Swapping residues in a nanobody against phosphoribosylglycinamide formyltransferase

The target is phosphoribosylglycinamide formyltransferase from Bacteroidota: MKNLVLFASGSGSNAEKIIEHFKGSDQVRITHIYCNNPSAGIIQRAERLGVPCRVFDRESYKNGTVLKEVQSLRTDWIILAGFLWLIPADFVKAFPQRIVNIHPALLPKFGGKGMYGHFVHEAVVAAGEKESGITIHYVNEHYDEGATIFQSSFPVLPSDTPEDVAKKGQVLEHRDFPKVIESLVLPASS

The starting nanobody, numbered sequentially along its chain, is: QVQLQESGGGLVQAGGSLRLSCAASGSVGNIYVMGWYRQAPGKQRELVAAIYDDGSTIYANSVKGRFTISRDNAANTVYLQMNSLKPEDTAVYYCNVRLEDSEGERYEYWGQGTQVTVSS

Predicted structure:
Amino acid sequence: MKNLVLFASGSGSNAEKIIEHFKGSDQVRITHIYCNNPSAGIIQRAERLGVPCRVFDRESYKNGTVLKEVQSLRTDWIILAGFLWLIPADFVKAFPQRIVNIHPALLPKFGGKGMYGHFVHEAVVAAGEKESGITIHYVNEHYDEGATIFQSSFPVLPSDTPEDVAKKGQVLEHRDFPKVIESLVLPASS
Amino acid sequence: QVQLQESGGGLVQAGGSLRLSCAASGSVGNIYVMGWYRQAPGKQRELVAAIYDDGSTIYANSVKGRFTISRDNAANTVYLQMNSLKPEDTAVYYCNVRLEDSEGERYEYWGQGTQVTVSS
């Protein structure tokens, strides 16, 4: 049994798809959702899905309280599903190569400081990019700098708005992120 | 809290130039990205240009070669030099900043906008 914890800051649509994908699994359990925003849509979503949701503040995140809680759950993997805060170094040290993020662009393009939320898609459209996509990657101590696990792309049309790009990307996120997580935590040929 | 003060808009004939500026004040912390957006009547707000604290830039295709973004990090001020203006550039131009405070919290702030009108 592999124990996964999800981190989210927003609506939690990716978190929901991950939970649905592993529903009834005898190999993977989503034990908790951790959320840094008491107003986020993920909170109601977690209640509906029957998954415990821990809302935490900056102090408990920085002083190691959240890390100790995550470790007490016997967590094997941390999945960042729309989580906007930087991961502290002590998390990375405690879960080496066991923290995974999804970024709504084809890294290394459109990554790094300030490149989050809707701005990513605005930058893609403004630059006249012919494609965009998603990048699933390991997390290190720096935004978007961990090793790439998986990428998937879609064409960006001249008529696409940033909203259109976001919607196309979300389709790929929902389709691919749960599958990539499964392949990482349950290696096929062992 | 951050306040954004825009200036430099106005009326100009096609082919003319304007320079917009936007100064950020208050609890400014680390401003990673400063930029300009515009919104023409009946259209969605669109990114025009953005500039990072390291000087790297992003431009909309419609303004490349005509507009130049720059920033003064010491003054927390961003500039947009708009040359070879066209009637299609008529819009309200909004300053935008993206920053993190000392705790790593991410914030986005918008100016109130400045009108740019390009007559044919």

Every structure, gain, loss and tie described here is a computed estimate rather than a measurement.

The first variant is Tyr52Trp/Arg106Gln, in the binder's CDR2 and CDR3 loops. The starting design cannot be placed reliably on the target, so the old contacts are unknown. The variant is predicted to outperform it and becomes the working design. Trp52 hydrogen-bonds to the backbone of target Lys113 and lies against Met115 and Phe119, while Gln106 rests on target Tyr116. Tryptophan's broad ring and NH donor plausibly suit this patch, but either swap could account for the gain.

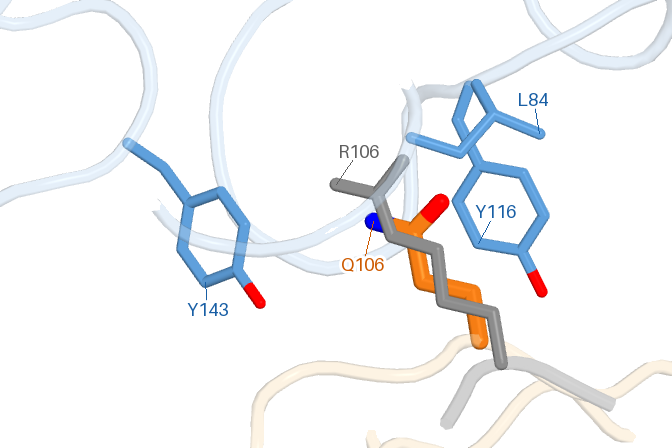
Arg106Gln, with the old side chain gray, the new one orange, and target Leu84, Tyr116 and Tyr143 blue. Only one of the repeated predictions is pictured each time, with dashes for its possible hydrogen bonds; some don't hold up in repeat predictions, and the text doesn't count them.

Glu105Met replaces a CDR3 glutamate that touches target Trp85 and forms a salt bridge with Arg58. Predicted binding is on par with the working design, which stays unchanged. Methionine touches both residues plus target Tyr61 and Lys62, and binder Arg98 gains hydrogen bonds to the target backbone. These additions may offset the lost charge pair.

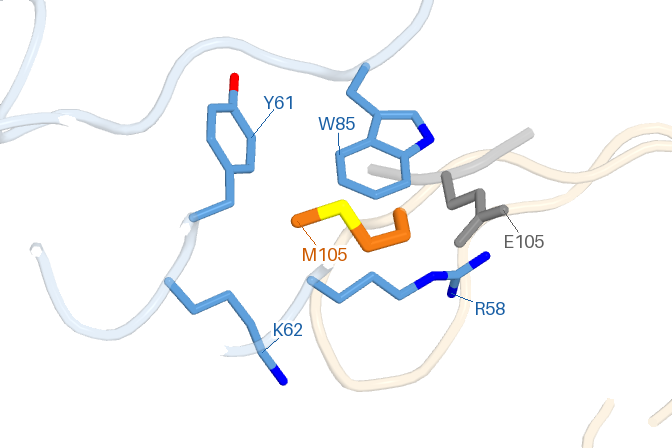
Glu105Met beside target Arg58, Tyr61, Lys62 and Trp85.

Arg98Glu reverses the charge of a CDR3 residue that leans on target Phe119 and pairs with Glu122. Affinity is expected to fall sharply. No dependable binding arrangement remains, perhaps because the new carboxylate repels Glu122.

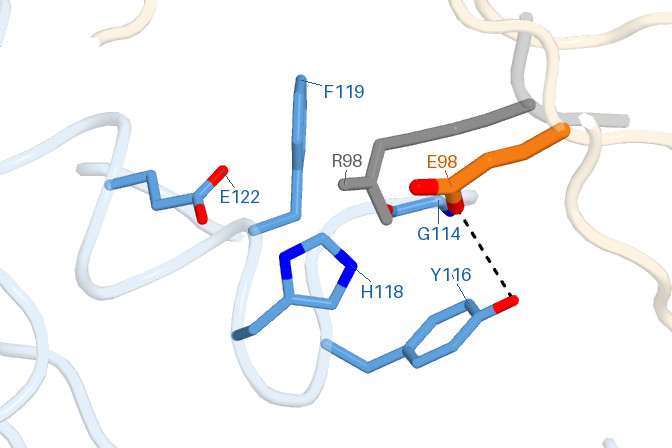
Arg98Glu beside target Tyr116, Phe119 and Glu122.

Val33Phe/Glu105Val alters a CDR1 valine that grazes target Lys113, Gly114 and Phe119, along with the glutamate beside target Arg58 and Trp85. The pair is predicted to underperform the working design badly, and its placement becomes uncertain. Phenylalanine may be too bulky, or valine may surrender the salt bridge without methionine's compensating reach.

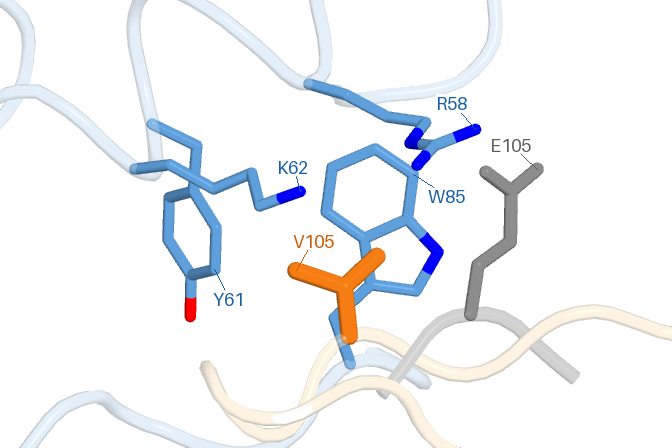
Glu105Val beside target Arg58, Tyr61, Lys62 and Trp85.

Arg98Tyr/Glu103Lys changes the CDR3 residues that form salt bridges with target Glu122 and Lys62, respectively. This is modelled as a far poorer binder, with no trustworthy complex to inspect. Tyrosine lacks arginine's charge and lysine would face another lysine, so either swap could be responsible.

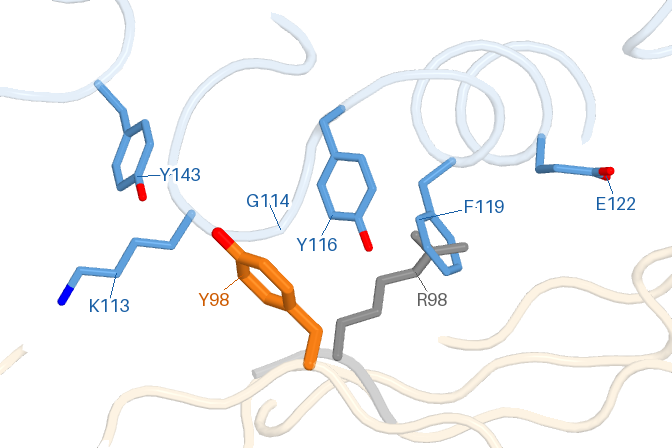
Arg98Tyr beside target Tyr116, Phe119 and Glu122.

Arg98Gly removes the side chain that reaches target Phe119 and Glu122. Predicted affinity drops steeply, and the binder again has no reliable placement. Glycine introduces no repelling charge, which suggests that losing arginine is costly in itself, although extra backbone flexibility could contribute.

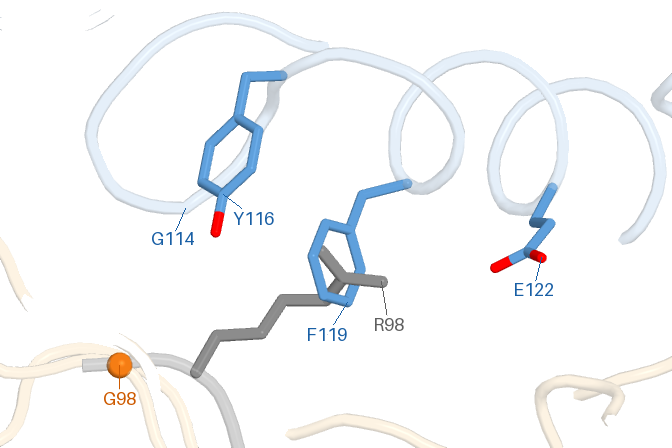
Arg98Gly beside target Gly114, Tyr116, Phe119 and Glu122.

Glu103Phe puts an aromatic ring in place of the CDR3 partner of target Lys62. It is predicted to outperform the working design by a wide margin and is carried forward. Phe103 nestles among target Arg58, Tyr61, Lys62 and Trp85, and its backbone hydrogen-bonds to that of Leu86. Binder Glu105 also gains a hydrogen bond to target Trp85. Arginine and lysine have long hydrocarbon stems, and together with the neighbouring rings these probably reward nonpolar packing more than a salt bridge.

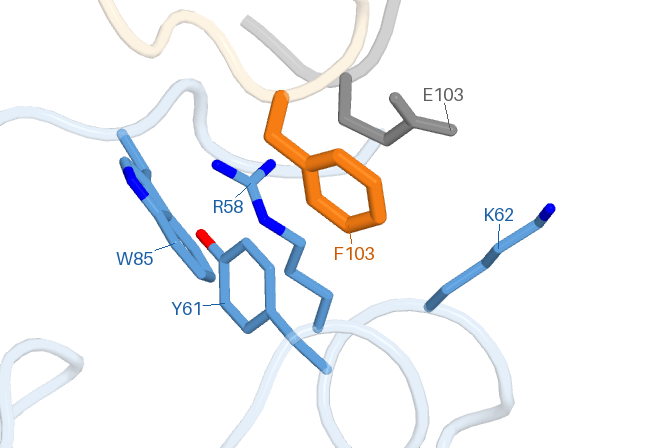
Glu103Phe beside target Arg58, Tyr61, Lys62 and Trp85.

Val33Ile slightly enlarges the CDR1 valine, which now rests against target Phe119. Modelled binding is about the same, so valine stays. Isoleucine touches target Gly114 instead, apparently an even trade.

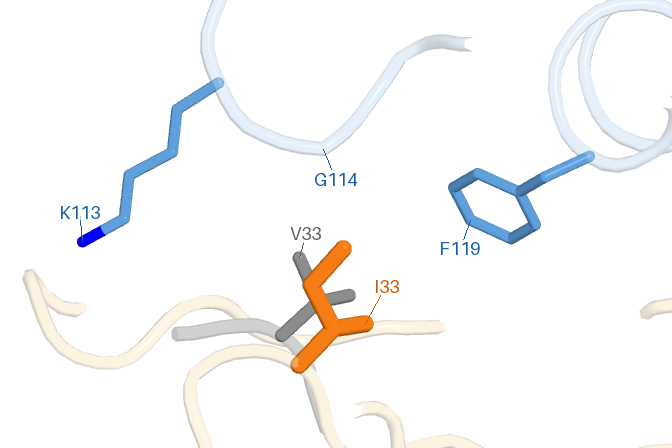
Val33Ile beside target Lys113, Gly114 and Phe119.

Tyr32Leu replaces a CDR1 ring lying against target Lys113 and Gly114. Affinity is expected to increase, and the swap joins the working design. Leucine keeps only the Lys113 contact. Elsewhere, binder Gln106 gains hydrogen bonds with target Gly114 and Tyr116, while binder Glu100 stops packing against target Tyr143. The benefit may be indirect, with a smaller residue letting CDR3 settle differently.

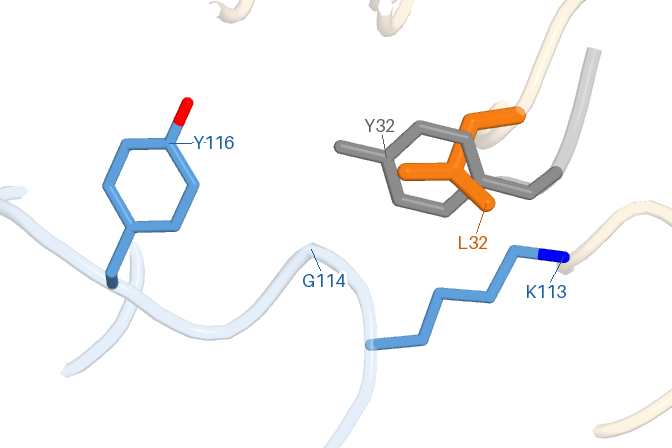
Tyr32Leu beside target Lys113, Gly114 and Tyr116.

Asp53Arg/Arg98Leu changes the CDR2 aspartate paired with target Lys113 and the arginine paired with target Glu122. The variant is predicted to fall far behind the working design. Arg53 finds no lasting partner, Leu98 touches only target Gly114, and binder Glu100 and Gln106 lose hydrogen bonds. The missing salt bridges are a likely cause, though their shares cannot be separated.

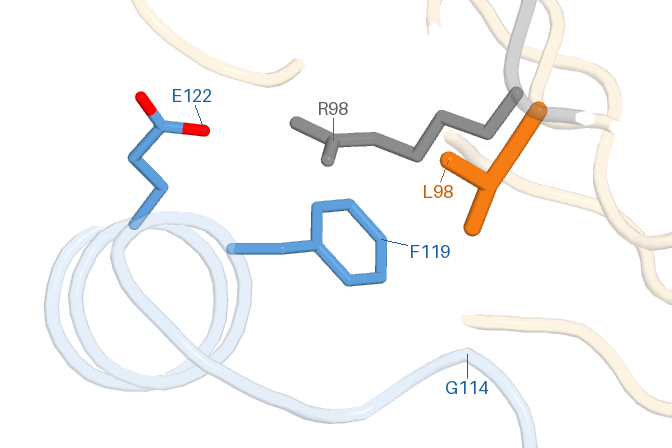
Arg98Leu beside target Gly114, Phe119 and Glu122.

Leu32Ile shifts the branch point of the side chain touching target Lys113. It is computed to be a comparable binder, and leucine is retained. Isoleucine keeps that contact. Binder Val33 and Asn61 gain contacts with target Phe119 and Ala127, while binder Glu100 and Gln106 lose hydrogen bonds, changes that may cancel out.

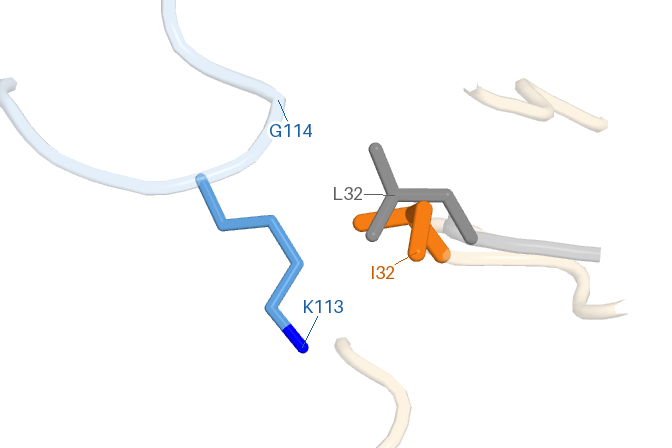
Leu32Ile beside target Lys113 and Gly114.

Tyr107Thr shortens a CDR3 residue that hydrogen-bonds to target Arg58. Predicted affinity stays put, and the swap is not adopted. Threonine makes no persistent contact, so the tyrosine's bond seems to add little, perhaps because binder Asp101 and Glu105 already engage that arginine.

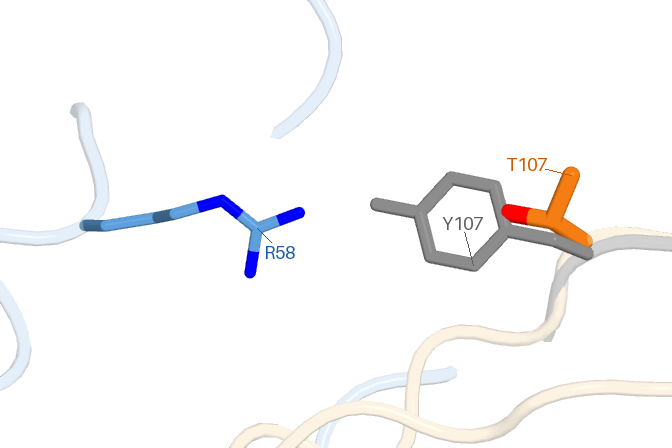
Tyr107Thr beside target Arg58.

Gln106Arg restores the starting residue where glutamine hydrogen-bonds to the backbone of target Gly114, lies against Tyr116 and bonds to it through its own backbone. The variant is predicted to underperform the working design. Arginine still touches Tyr116, but those hydrogen bonds vanish, as does the salt bridge from binder Glu105 to target Arg58. The shorter, neutral amide appears to fit this loop better, hinting that it contributed to the first variant's gain.

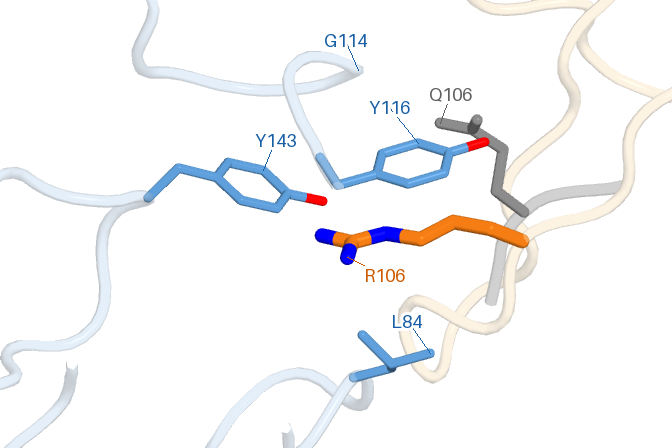
Gln106Arg beside target Leu84, Gly114, Tyr116 and Tyr143.

Asp101Gln neutralizes a CDR3 residue that forms a salt bridge with target Arg58. The result is modelled as a poorer binder. Glutamine only brushes the arginine, and a new salt bridge between binder Glu100 and target Lys113 apparently fails to compensate. Negative charge at position 101 seems useful.

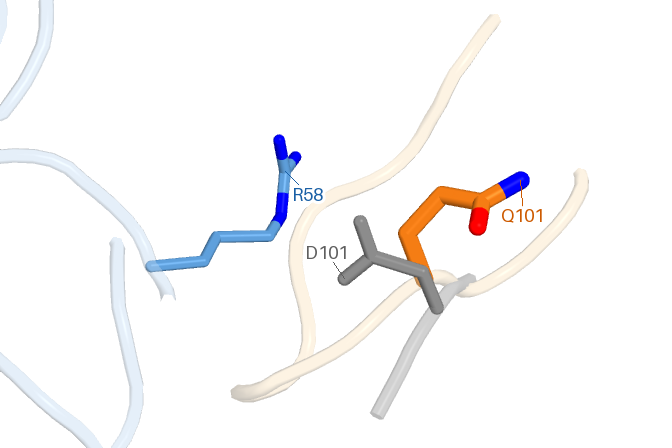
Asp101Gln beside target Arg58.

Phe103Tyr/Gln106Arg adds a hydroxyl to the ring among target Arg58, Tyr61, Lys62 and Trp85, and replaces the glutamine bonded to target Gly114 and Tyr116. Affinity is expected to decrease greatly. Tyr103 keeps only the Arg58 and Lys62 contacts, while Arg106 trades glutamine's hydrogen bonds for a bond to the backbone of target Leu84. Binder Gly104 also loses its bond to target Tyr116. The drop exceeds that of Gln106Arg alone, suggesting that the hydroxyl is hard to accommodate, at least in this combination.

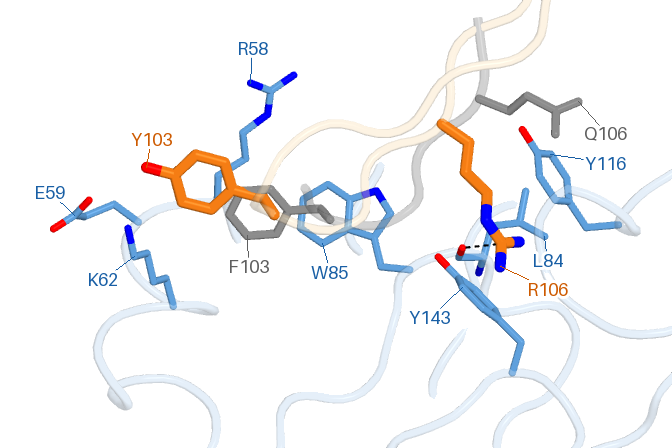
Phe103Tyr/Gln106Arg beside target Arg58, Lys62, Leu84, Trp85 and Tyr116.

Leu32Phe/Glu105Ile changes the leucine on target Lys113 and the glutamate bonded to target Arg58 and Trp85. It is predicted to trail the working design by a long way. Both new residues touch the same neighbours, but the glutamate's polar bonds disappear, and binder Phe103 loses its hold on target Tyr61, Trp85 and Leu86. Isoleucine, like valine, branches close to the backbone and may distort CDR3, although neither is tested alone at position 105.

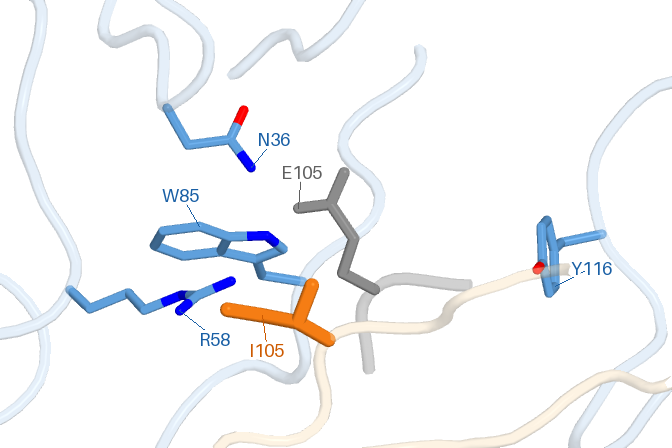
Glu105Ile beside target Asn36, Arg58, Trp85 and Tyr116.

The best design overall carries Tyr32Leu/Tyr52Trp/Glu103Phe/Arg106Gln. It is predicted to bind far better than the start, with a confidently modelled interface.

Its sequence is: QVQLQESGGGLVQAGGSLRLSCAASGSVGNILVMGWYRQAPGKQRELVAAIWDDGSTIYANSVKGRFTISRDNAANTVYLQMNSLKPEDTAVYYCNVRLEDSFGEQYEYWGQGTQVTVSS

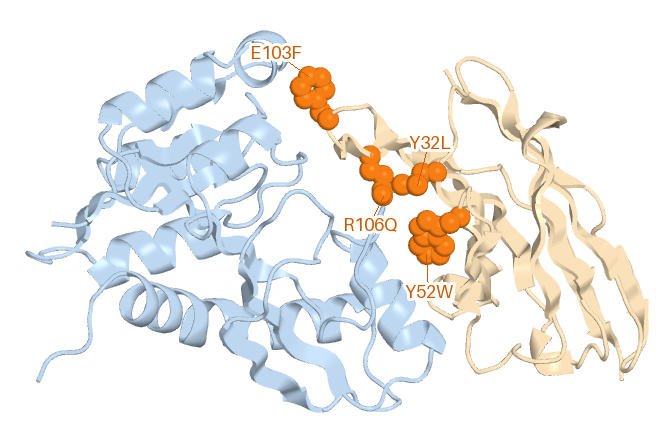
The final complex, with the target pale blue, the binder pale orange and the side chains that differ from the start as orange spheres.

Against this target, the predictions favor an interface led by CDR3. They prefer phenylalanine at binder position 103, against target Arg58, Tyr61, Lys62 and Trp85, and arginine at 98, reaching target Phe119 and Glu122. Glutamine at 106 suits target Gly114 and Tyr116, and aspartate at 101 complements target Arg58. Around target Lys113, the favored design has a medium aliphatic residue at 32, tryptophan at 52 and aspartate at 53, though the latter two are never varied alone. Binder framework residues add untested support, including Tyr37 on target Glu122, Gln44 on target Glu163 and Leu47 on target Phe119.

Isoleucine at 32 or 33, threonine at 107 and methionine at 105, the last tried only before Phe103 arrives, make little predicted difference. The predictions argue against replacing binder Arg98, neutralizing Asp101 or returning arginine to 106. With less certainty, since the evidence comes from paired swaps, they also discourage tyrosine or lysine at 103, arginine at 53, phenylalanine at 32 or 33, and valine or isoleucine at 105.